# Designing a nanobody against a DUF3016 protein

The surface that the binder covered was mostly β-strand, flanked by loops and a stretch of helix. It belonged to a DUF3016 domain-containing protein from an unclassified Psychrosphaera, and the binder was a 126-residue nanobody.

Target sequence: MKLGLLIIFFLTLPTAAYFDENAKNVNVTWHQPAKYTDVRGTNESKARFQKRVFNQLEKHIVKLAASLPKDIQLDMTITDVNLAGDVQFNFSMNREIRIVKSIYWPKIAFDFKITQSDKLLDQGSVVIKDMSFMHRGGLLRSSSDSFKYDKRLLTNWFNNELQQKVTNFGKINSAVMSE

Starting nanobody: QVQLQESGGGLVQAGGSLRLSCAASGSGVSTGSMGWYRQAPGKEREFVAGIGYAGFTNYADSVKGRFTISRDNAKNTVYLQMNSLKPEDTAVYYCAVRLKKVIDIGTGTTTGYTYWGQGTQVTVSS

A model of the two together, with the target as the first chain:
């Protein structure tokens, strides 16, 4: 069967070329997004809201991945998104609003694979959450960013988990390349 | 506690096939990643194939196209179908379950441990 490669070429289109030369080192897949715990809008269709959320989160992942060495490839499969807050009907306003309270913490679940020059370095499944997200006020200042708490989960995982794994492998590879 | 029971190893001629099975039991195994590693005499343990909770698979380059990993979530069992076997596939094959790592960035609390089976010998004769 020779048909599978022809479809993939649209997924590699240069939409990411403007964002930088390292954008190609990460691939993000959204697995069964209809089953995600909470990616629900208040004033737009679920499909339109999910597209906007996924675009925002994916752009953030691409930005974070830009700092990875060129020979590192990250594959992420998102398996759940639970946005900070909870959509509730507000009787005074006669509409749904997203309530952001400490009991509605953000959570993202994903599988990942890290390869270096096509050699598997690590893989795993992760749930990352922030049960204290409202306790840590003032750290991420994007006042207009509706997804700042959700993006912080990804930033934290990149900085405290992924970068440390990659830095250790990068040191080994740099030493080999210097010789 | 997580317990892993492997089966299906044995002696096979080059070009033949074997099917390995690994039944997992214990807290967290149903949402964990499962996989196979192998260790030949005098060599380090190496990754062979893995399958995530959502069914995503990954293979070592040396086995791509010959080996197929699958899982039965109802039985918490992972399978490795090994076709077109070569003498260099001779090794002890270990089942592994990697529990989901749970990270709360506010507290730094994490879990996510890997559990190993006792191994099953696969010998491929020329």
């Amino acid at each position: 069967m020779k048909l599978g490669l022809l479809i993939i070429f649209f997924l590699t289109l240069p939409t990411a070329a403007y964002f930088d030369e390292n954008a190609k080192n990460v691939n993000v897949t959204w697995h069964q997004p209809a089953k995600y715990t909470d990616v629900r809008g208040t004033n737009e269709s679920k499909a339109r809201f999910q597209k906007r959320v996924f675009n925002q989160l994916e752009k953030h992942i691409v930005k974070l991945a830009a700092s990875l060495p060129k020979d590192i490839q990250l594959d992420m499969t998102i398996t759940d998104v639970n946005l900070a807050g909870d959509v509730q009907f507000n009787f005074s306003m006669n509409r749904e609003i997203r309530i952001v309270k400490s009991i509605y913490w953000p959570k993202i679940a994903f599988d990942f694979k890290i390869t270096q020059s096509d050699k598997l370095l690590d893989q795993g499944s992760v749930v990352i959450k922030d049960m204290s997200f409202m306790h840590r006020g003032g750290l991420l200042r994007s006042s207009s960013d509706s997804f700042k708490y959700d993006k912080r989960l990804l930033t934290n995982w990149f900085n405290n988990e992924l970068q440390q794994k990659v830095t250790n492998f990068g040191k080994i590879n740099s030493a080999v390349m210097s010789e | 506690q997580v317990q892993l029971q492997e089966s299906g190893g044995g002696l096979v001629q080059a070009g033949g096939s074997l099917r390995l099975s690994c039944a997992a039991s214990g807290s967290g195994v149903s949402t964990g990643s499962m996989g196979w590693y192998r260790q030949a005499p005098g060599k380090e343990r190496e990754f062979v194939a893995g399958i995530g909770y959502a069914g995503f698979t990954n293979y070592a380059d040396s086995v791509k196209g010959r080996f197929t990993i699958s899982r039965d979530n109802a039985k918490n069992t992972v399978y490795l179908q090994m076709n077109s076997l070569k003498p260099e596939d001779t090794a002890v094959y270990y089942c592994a379950v990697r529990l989901k790592k749970v990270i709360d960035i506010g507290t730094g609390t994490t879990t996510g441990y890997t559990y190993w089976g006792q191994g099953t010998q696969v010998t491929v004769s020329s």

Residues are numbered sequentially along each chain, not by an antibody scheme. All structures, and all gains or losses in binding, were computed rather than measured.

At the start, the binder's CDR3 formed backbone hydrogen bonds with the target's S125, V127 and K129, like an extra strand in a sheet. CDR2 lay near the target's H31, T77 and K113. Each trial altered the working design, the best one up to that point. Changed residues always belong to the binder, and the residues they touch to the target.

## Trial 1: I105Y

I105, in CDR3, lay against I128, D130, R136, L153 and N156, with its backbone bonded to K129. The I105Y variant's predicted affinity for the target decreased. Tyrosine kept the backbone bond and added a hydrogen bond to the backbone of W157, but lost D130, R136 and L153. A flat ring probably fitted this site less well than a compact, branched side chain.

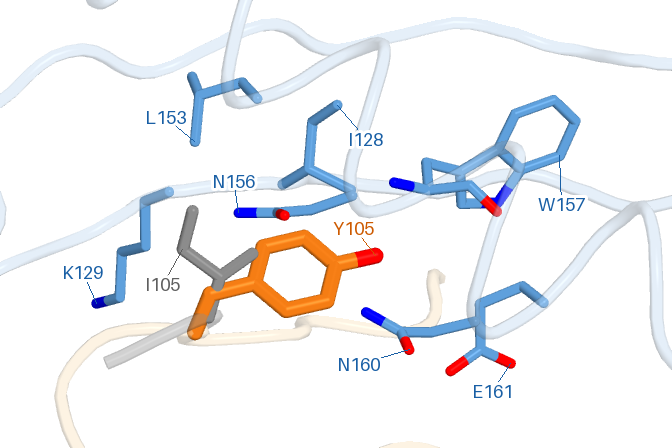
I105Y near the target's I128, L153, N156 and W157, with the old side chain gray, the new one orange and target residues blue. Dashes in these pictures mark polar contacts in a single prediction; the discussion ignores those that don't recur across predictions.

## Trial 2: Y53H and I103F

Y53, in CDR2, only grazed D111. I103, in CDR3, touched I128 and E161 and made backbone bonds to V127 and K129. Given both changes, the binder was expected to bind worse. H53 gained a backbone hydrogen bond to D111, while F103 kept the strand pairing but lost I128. Poorer packing may have contributed, though the trial could not separate the changes.

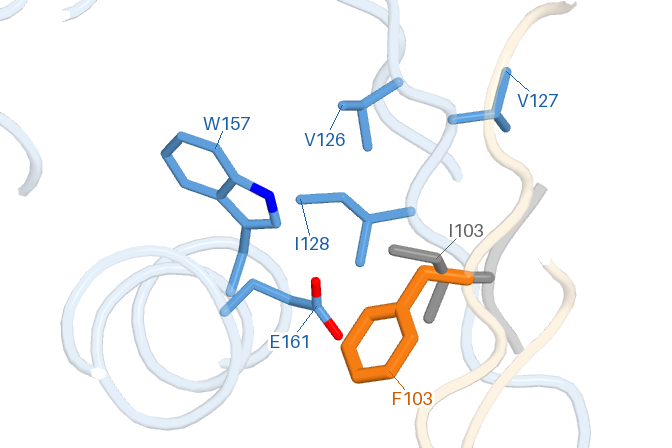
I103F beside the target's V127, I128 and E161.

## Trial 3: R98K and V102L

In CDR3, R98 formed a salt bridge with D122 and a hydrogen bond to the backbone of Q123, while V102 brushed V127 and K129. Together, R98K and V102L were predicted to be roughly neutral for binding. Lysine preserved both of arginine's bonds, and leucine settled against V127. The chemistry stayed similar, which probably explained the result. Neither change was kept.

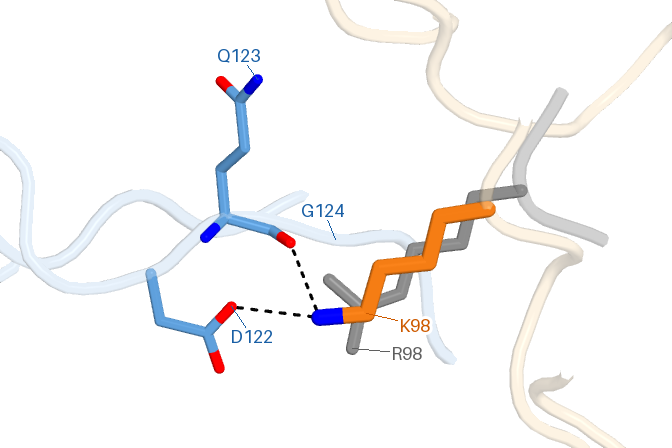
R98K beside the target's D122, Q123 and G124.

## Trial 4: G52L

G52, in CDR2, had no side chain and made only slight contact with D111. G52L pushed predicted binding upward and entered the working design. Leucine reached D111, Q123 and G124, probably filling space that glycine had left empty. The gain came despite the loss of the salt bridge from the binder's R98 to D122.

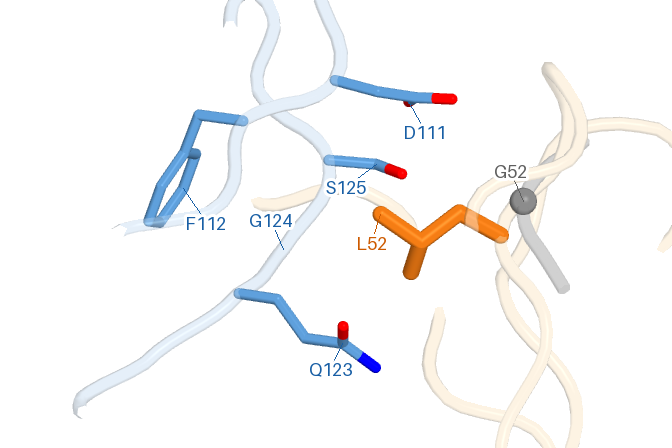
G52L among the target's D111, Q123 and G124.

## Trial 5: L52I and K100Q

L52 rested on D111, Q123 and G124, and K100, in CDR3, on S125 and V127. The double variant's computed affinity fell. Isoleucine, which branches closer to the backbone, lost G124. Glutamine added a hydrogen bond to S125 and contact with V126, but removed a positive charge. Either the altered shape or the lost charge could have been responsible.

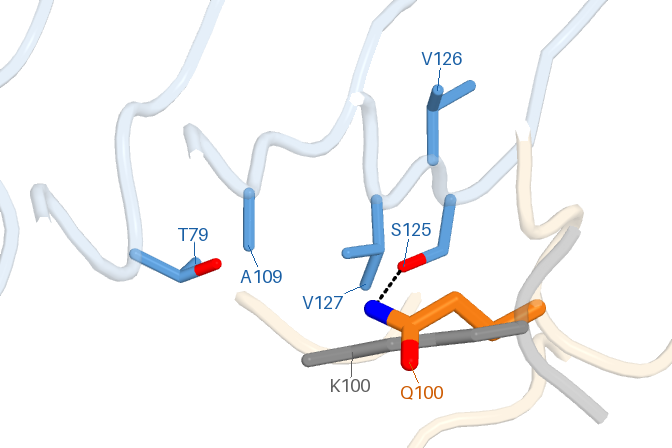
K100Q near the target's S125, V126 and V127.

## Trial 6: A54S and T107S

A54, in CDR2, touched T77 and made a backbone hydrogen bond to D111. T107, in CDR3, scarcely reached S132. With A54S and T107S, the binder was predicted to bind better, and both were carried forward.

S54 kept alanine's contacts and added a hydrogen bond to D111, whose carboxylate is a natural partner for a hydroxyl. The binder's Y53 also gained packing and a hydrogen bond with the target's H31. S107 made no steady contact, so S54 seemed the likelier cause, although neither change was tested alone.

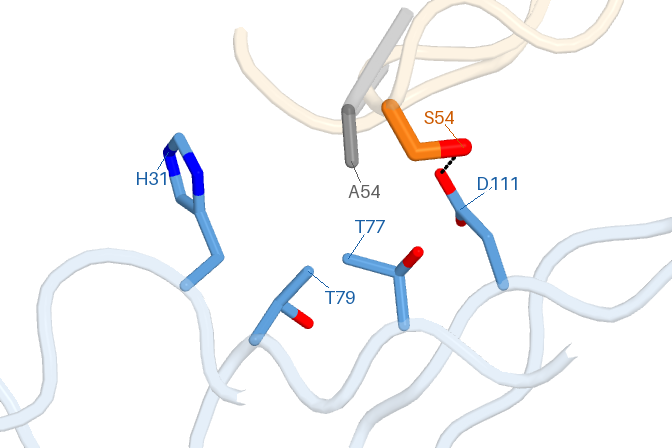
A54S near the target's H31, T77 and D111.

## Trial 7: N58H

N58, in CDR2, lay against L120. Applied to the working design, N58H was predicted to be detrimental. Histidine touched both K113 and L120, but the binder's L52 lost G124 and its Y53 lost the target's H31. The ring may have disturbed the seating of the rest of CDR2.

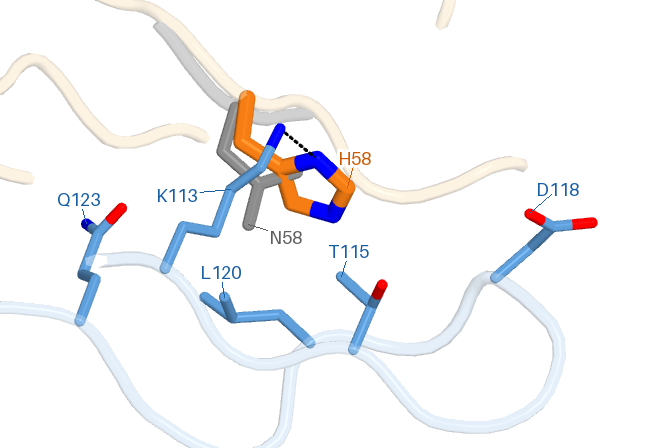
N58H near the target's K113, L120 and Q123, with the old binder laid onto the new pose.

## Trial 8: N58L

N58L replaced the same asparagine, resting on L120, with a nonpolar side chain of similar size. It pushed predicted binding sharply downward. Leucine met K113 and Q123 instead of L120, and the same L52 and Y53 contacts disappeared. Size alone therefore seemed an unlikely explanation, and asparagine's particular shape and polarity may both have mattered.

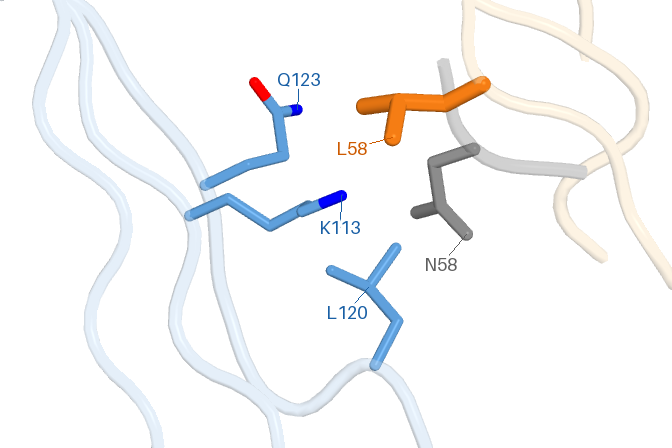
N58L near the target's K113, L120 and Q123.

## Trial 9: S54D

S54 touched T77 and was hydrogen-bonded to D111. The S54D variant's modelled affinity decreased greatly. Aspartate lost those contacts and put a negative charge near that of D111, and the binder moved on the target. Repulsion in place of a hydrogen bond was the likely cause.

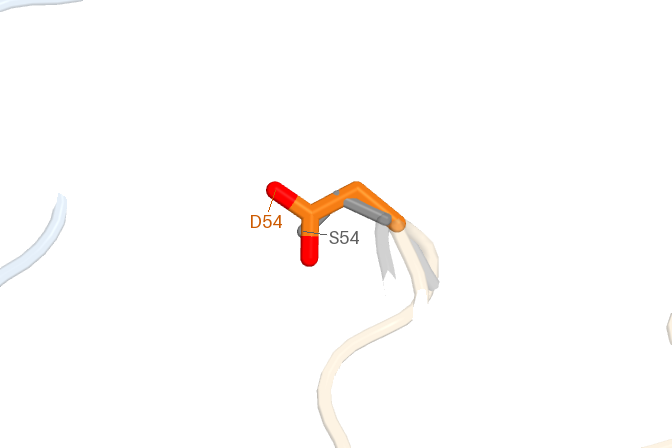
S54D, with the old binder laid onto the new pose and no target residue close enough to be drawn.

## Trial 10: L52Y

L52 occupied the space beside D111, Q123 and G124. Given L52Y, the binder was expected to bind much worse. Tyrosine kept these neighbors and reached S125, but the binder's K100 lost A109 and V126, and its Y53 lost the hydrogen bond to H31. A space that suited leucine was probably too tight for the ring.

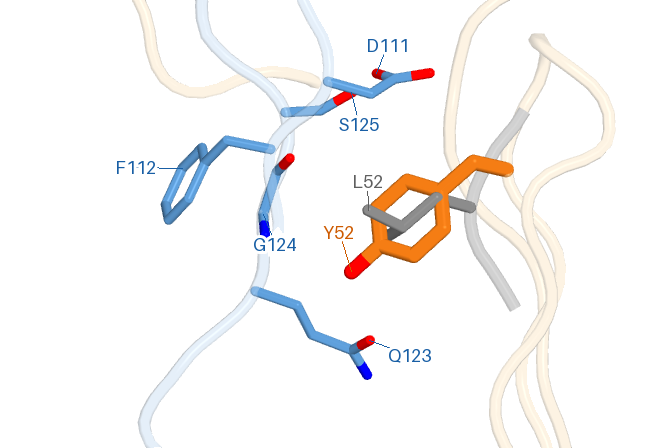
L52Y among the target's D111, Q123, G124 and S125.

## Trial 11: T31Y

The binder's T31, in CDR1, made only glancing contact with S125. T31Y was predicted to be beneficial and joined the working design. The longer side chain reached T79, plausibly extending the covered surface with its ring. That apparently outweighed the loss of some CDR3 packing, at the target's V126, D130 and R152.

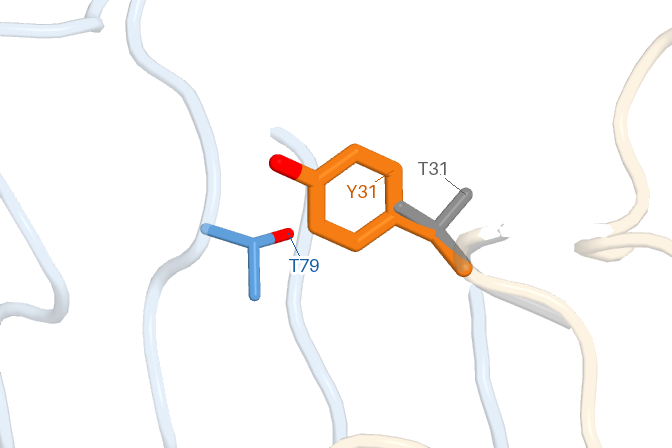
T31Y beside the target's T79.

## Trial 12: G50Q and N58I

In CDR2, G50 lay just within reach of Q123, and N58 touched L120. G50Q with N58I drove predicted binding steeply downward. Q50 formed a hydrogen bond to Q123, and I58 touched L120 and Q123, but the binder's Y31 lost T79 and its Y53 lost the target's H31. The result resembled that of N58L, though G50Q may have shared the responsibility.

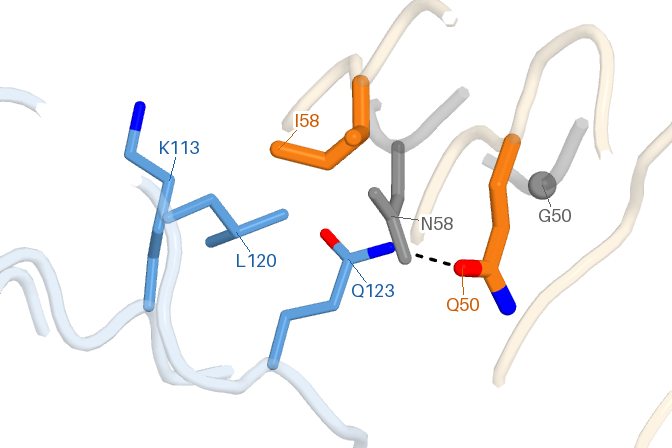
N58I and G50Q near the target's K113, L120 and Q123.

## Trial 13: I103F

I103 paired its backbone with V127 and K129 and set its side chain against I128 and E161. With I103F now made alone, predicted affinity decreased. Phenylalanine retained all of this and added N156, yet the binder lost contact with T79 and A109 and its hydrogen bond to the target's H31. The local contacts did not explain the drop, although the extra bulk may have nudged the other loops.

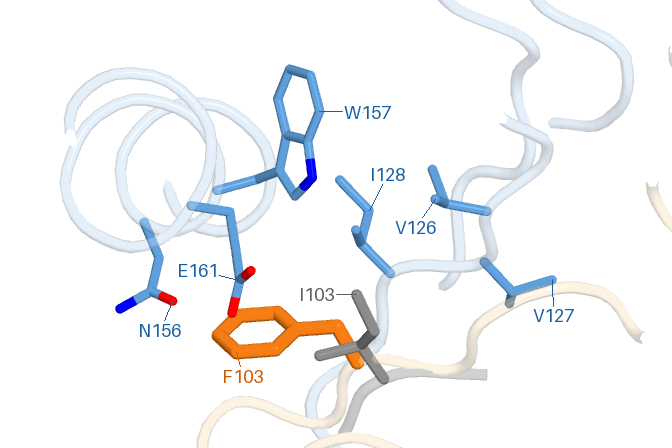
I103F near the target's I128, N156 and E161.

## Trial 14: N58Q and I103Y

N58 still touched L120, and I103 still lay on I128 and E161. Given N58Q and I103Y, the binder was predicted to bind far worse. Q58 traded L120 for a hydrogen bond to Q123. Y103 added N156, W157 and a hydrogen bond to N160, while the binder's Y31 and Y53 lost T79 and H31, respectively. Single changes at both positions had lowered predicted binding, so either could have contributed.

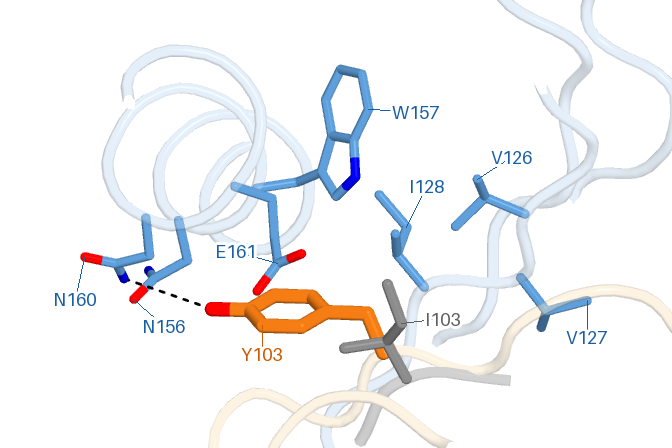
I103Y near the target's I128, N156, W157, N160 and E161.

## Trial 15: Y31S and K101Y

Y31 rested on T79, and K101, in CDR3, made backbone bonds to S125 and V127. Together, Y31S and K101Y were predicted to be strongly detrimental. Serine only skimmed S125. Y101 kept the backbone bonds and touched F112 and V126, but the binder settled in a different position. Removing the ring at position 31 probably cost something, though the effect of K101Y was not isolated.

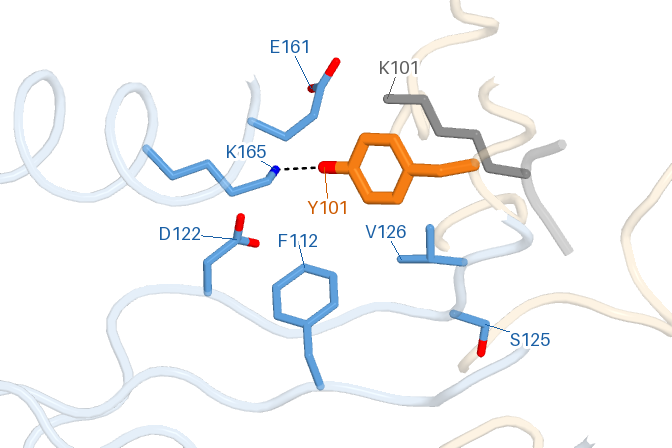
K101Y near the target's F112, S125 and V126.

## Trial 16: Y31Q and N58D

Y31 and N58 touched T79 and L120, respectively. Y31Q with N58D pushed computed binding far downward. Glutamine lost T79 and hardly met S125, aspartate touched K113 instead of L120, and the binder was displaced. Any attraction between aspartate and lysine was apparently too little to rescue this pair of changes.

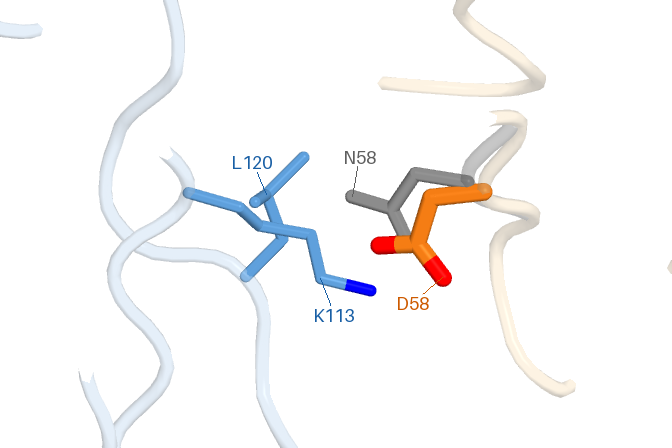
N58D near the target's K113 and L120, with the old binder laid onto the new pose.

## Trial 17: F56L

F56, in CDR2, spread across D75, D111, F112 and K113. The F56L variant's predicted affinity decreased. Leucine retained only K113, and the binder slid, losing its Y31 and Y53 contacts with the target's T79 and H31. A broad aromatic face probably covered this patch better than leucine could.

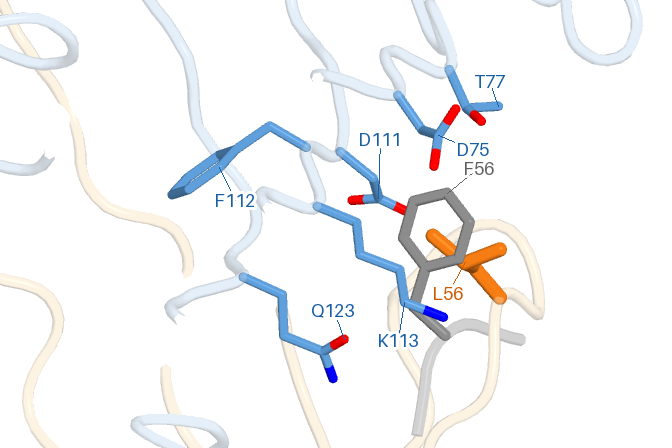
F56L near the target's D75, D111, F112 and K113.

## The resulting design

The best design came from trial 11 and carried T31Y, G52L, A54S and T107S. It was predicted to bind far better than the starting nanobody, and its interface was modelled with confidence.

Final nanobody: QVQLQESGGGLVQAGGSLRLSCAASGSGVSYGSMGWYRQAPGKEREFVAGILYSGFTNYADSVKGRFTISRDNAKNTVYLQMNSLKPEDTAVYYCAVRLKKVIDIGSGTTTGYTYWGQGTQVTVSS

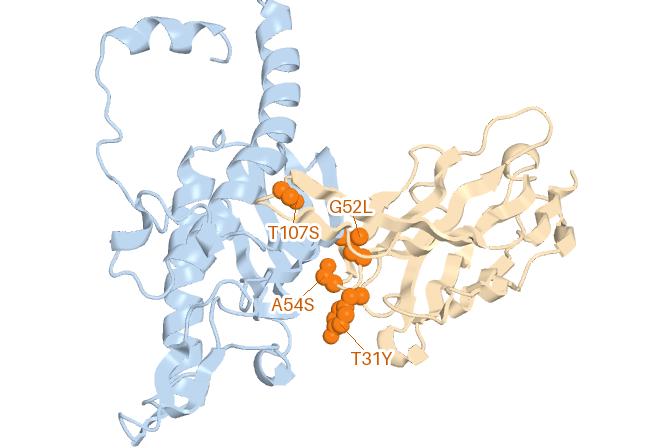
The final complex, with the target pale blue, the binder pale orange and the side chains that differ from the start as orange spheres.

## What this target wants from a binder

The predictions favored a CDR3 whose backbone, at positions 101, 103 and 105, paired with the target's S125, V127 and K129. Isoleucine was preferred to the aromatic residues tried at 103 and 105. In the final model, the binder's K100 added a salt bridge to the target's D111.

The favored CDR2 had leucine at 52 to fill the space by the target's Q123 and G124, a small hydroxyl at 54 for D111, an aromatic ring at 56 and asparagine at 58. In CDR1, tyrosine at 31 extended the interface to the target's T79.

The predictions argued against a negative charge at 54, a large ring at 52 and every variant tried that replaced N58. They also showed that a new local contact could accompany weaker binding overall. After trial 6, every variant predicted to be weaker lost the hydrogen bond from the binder's Y53 to the target's H31, making that bond a useful sign of good seating, though not a proven cause.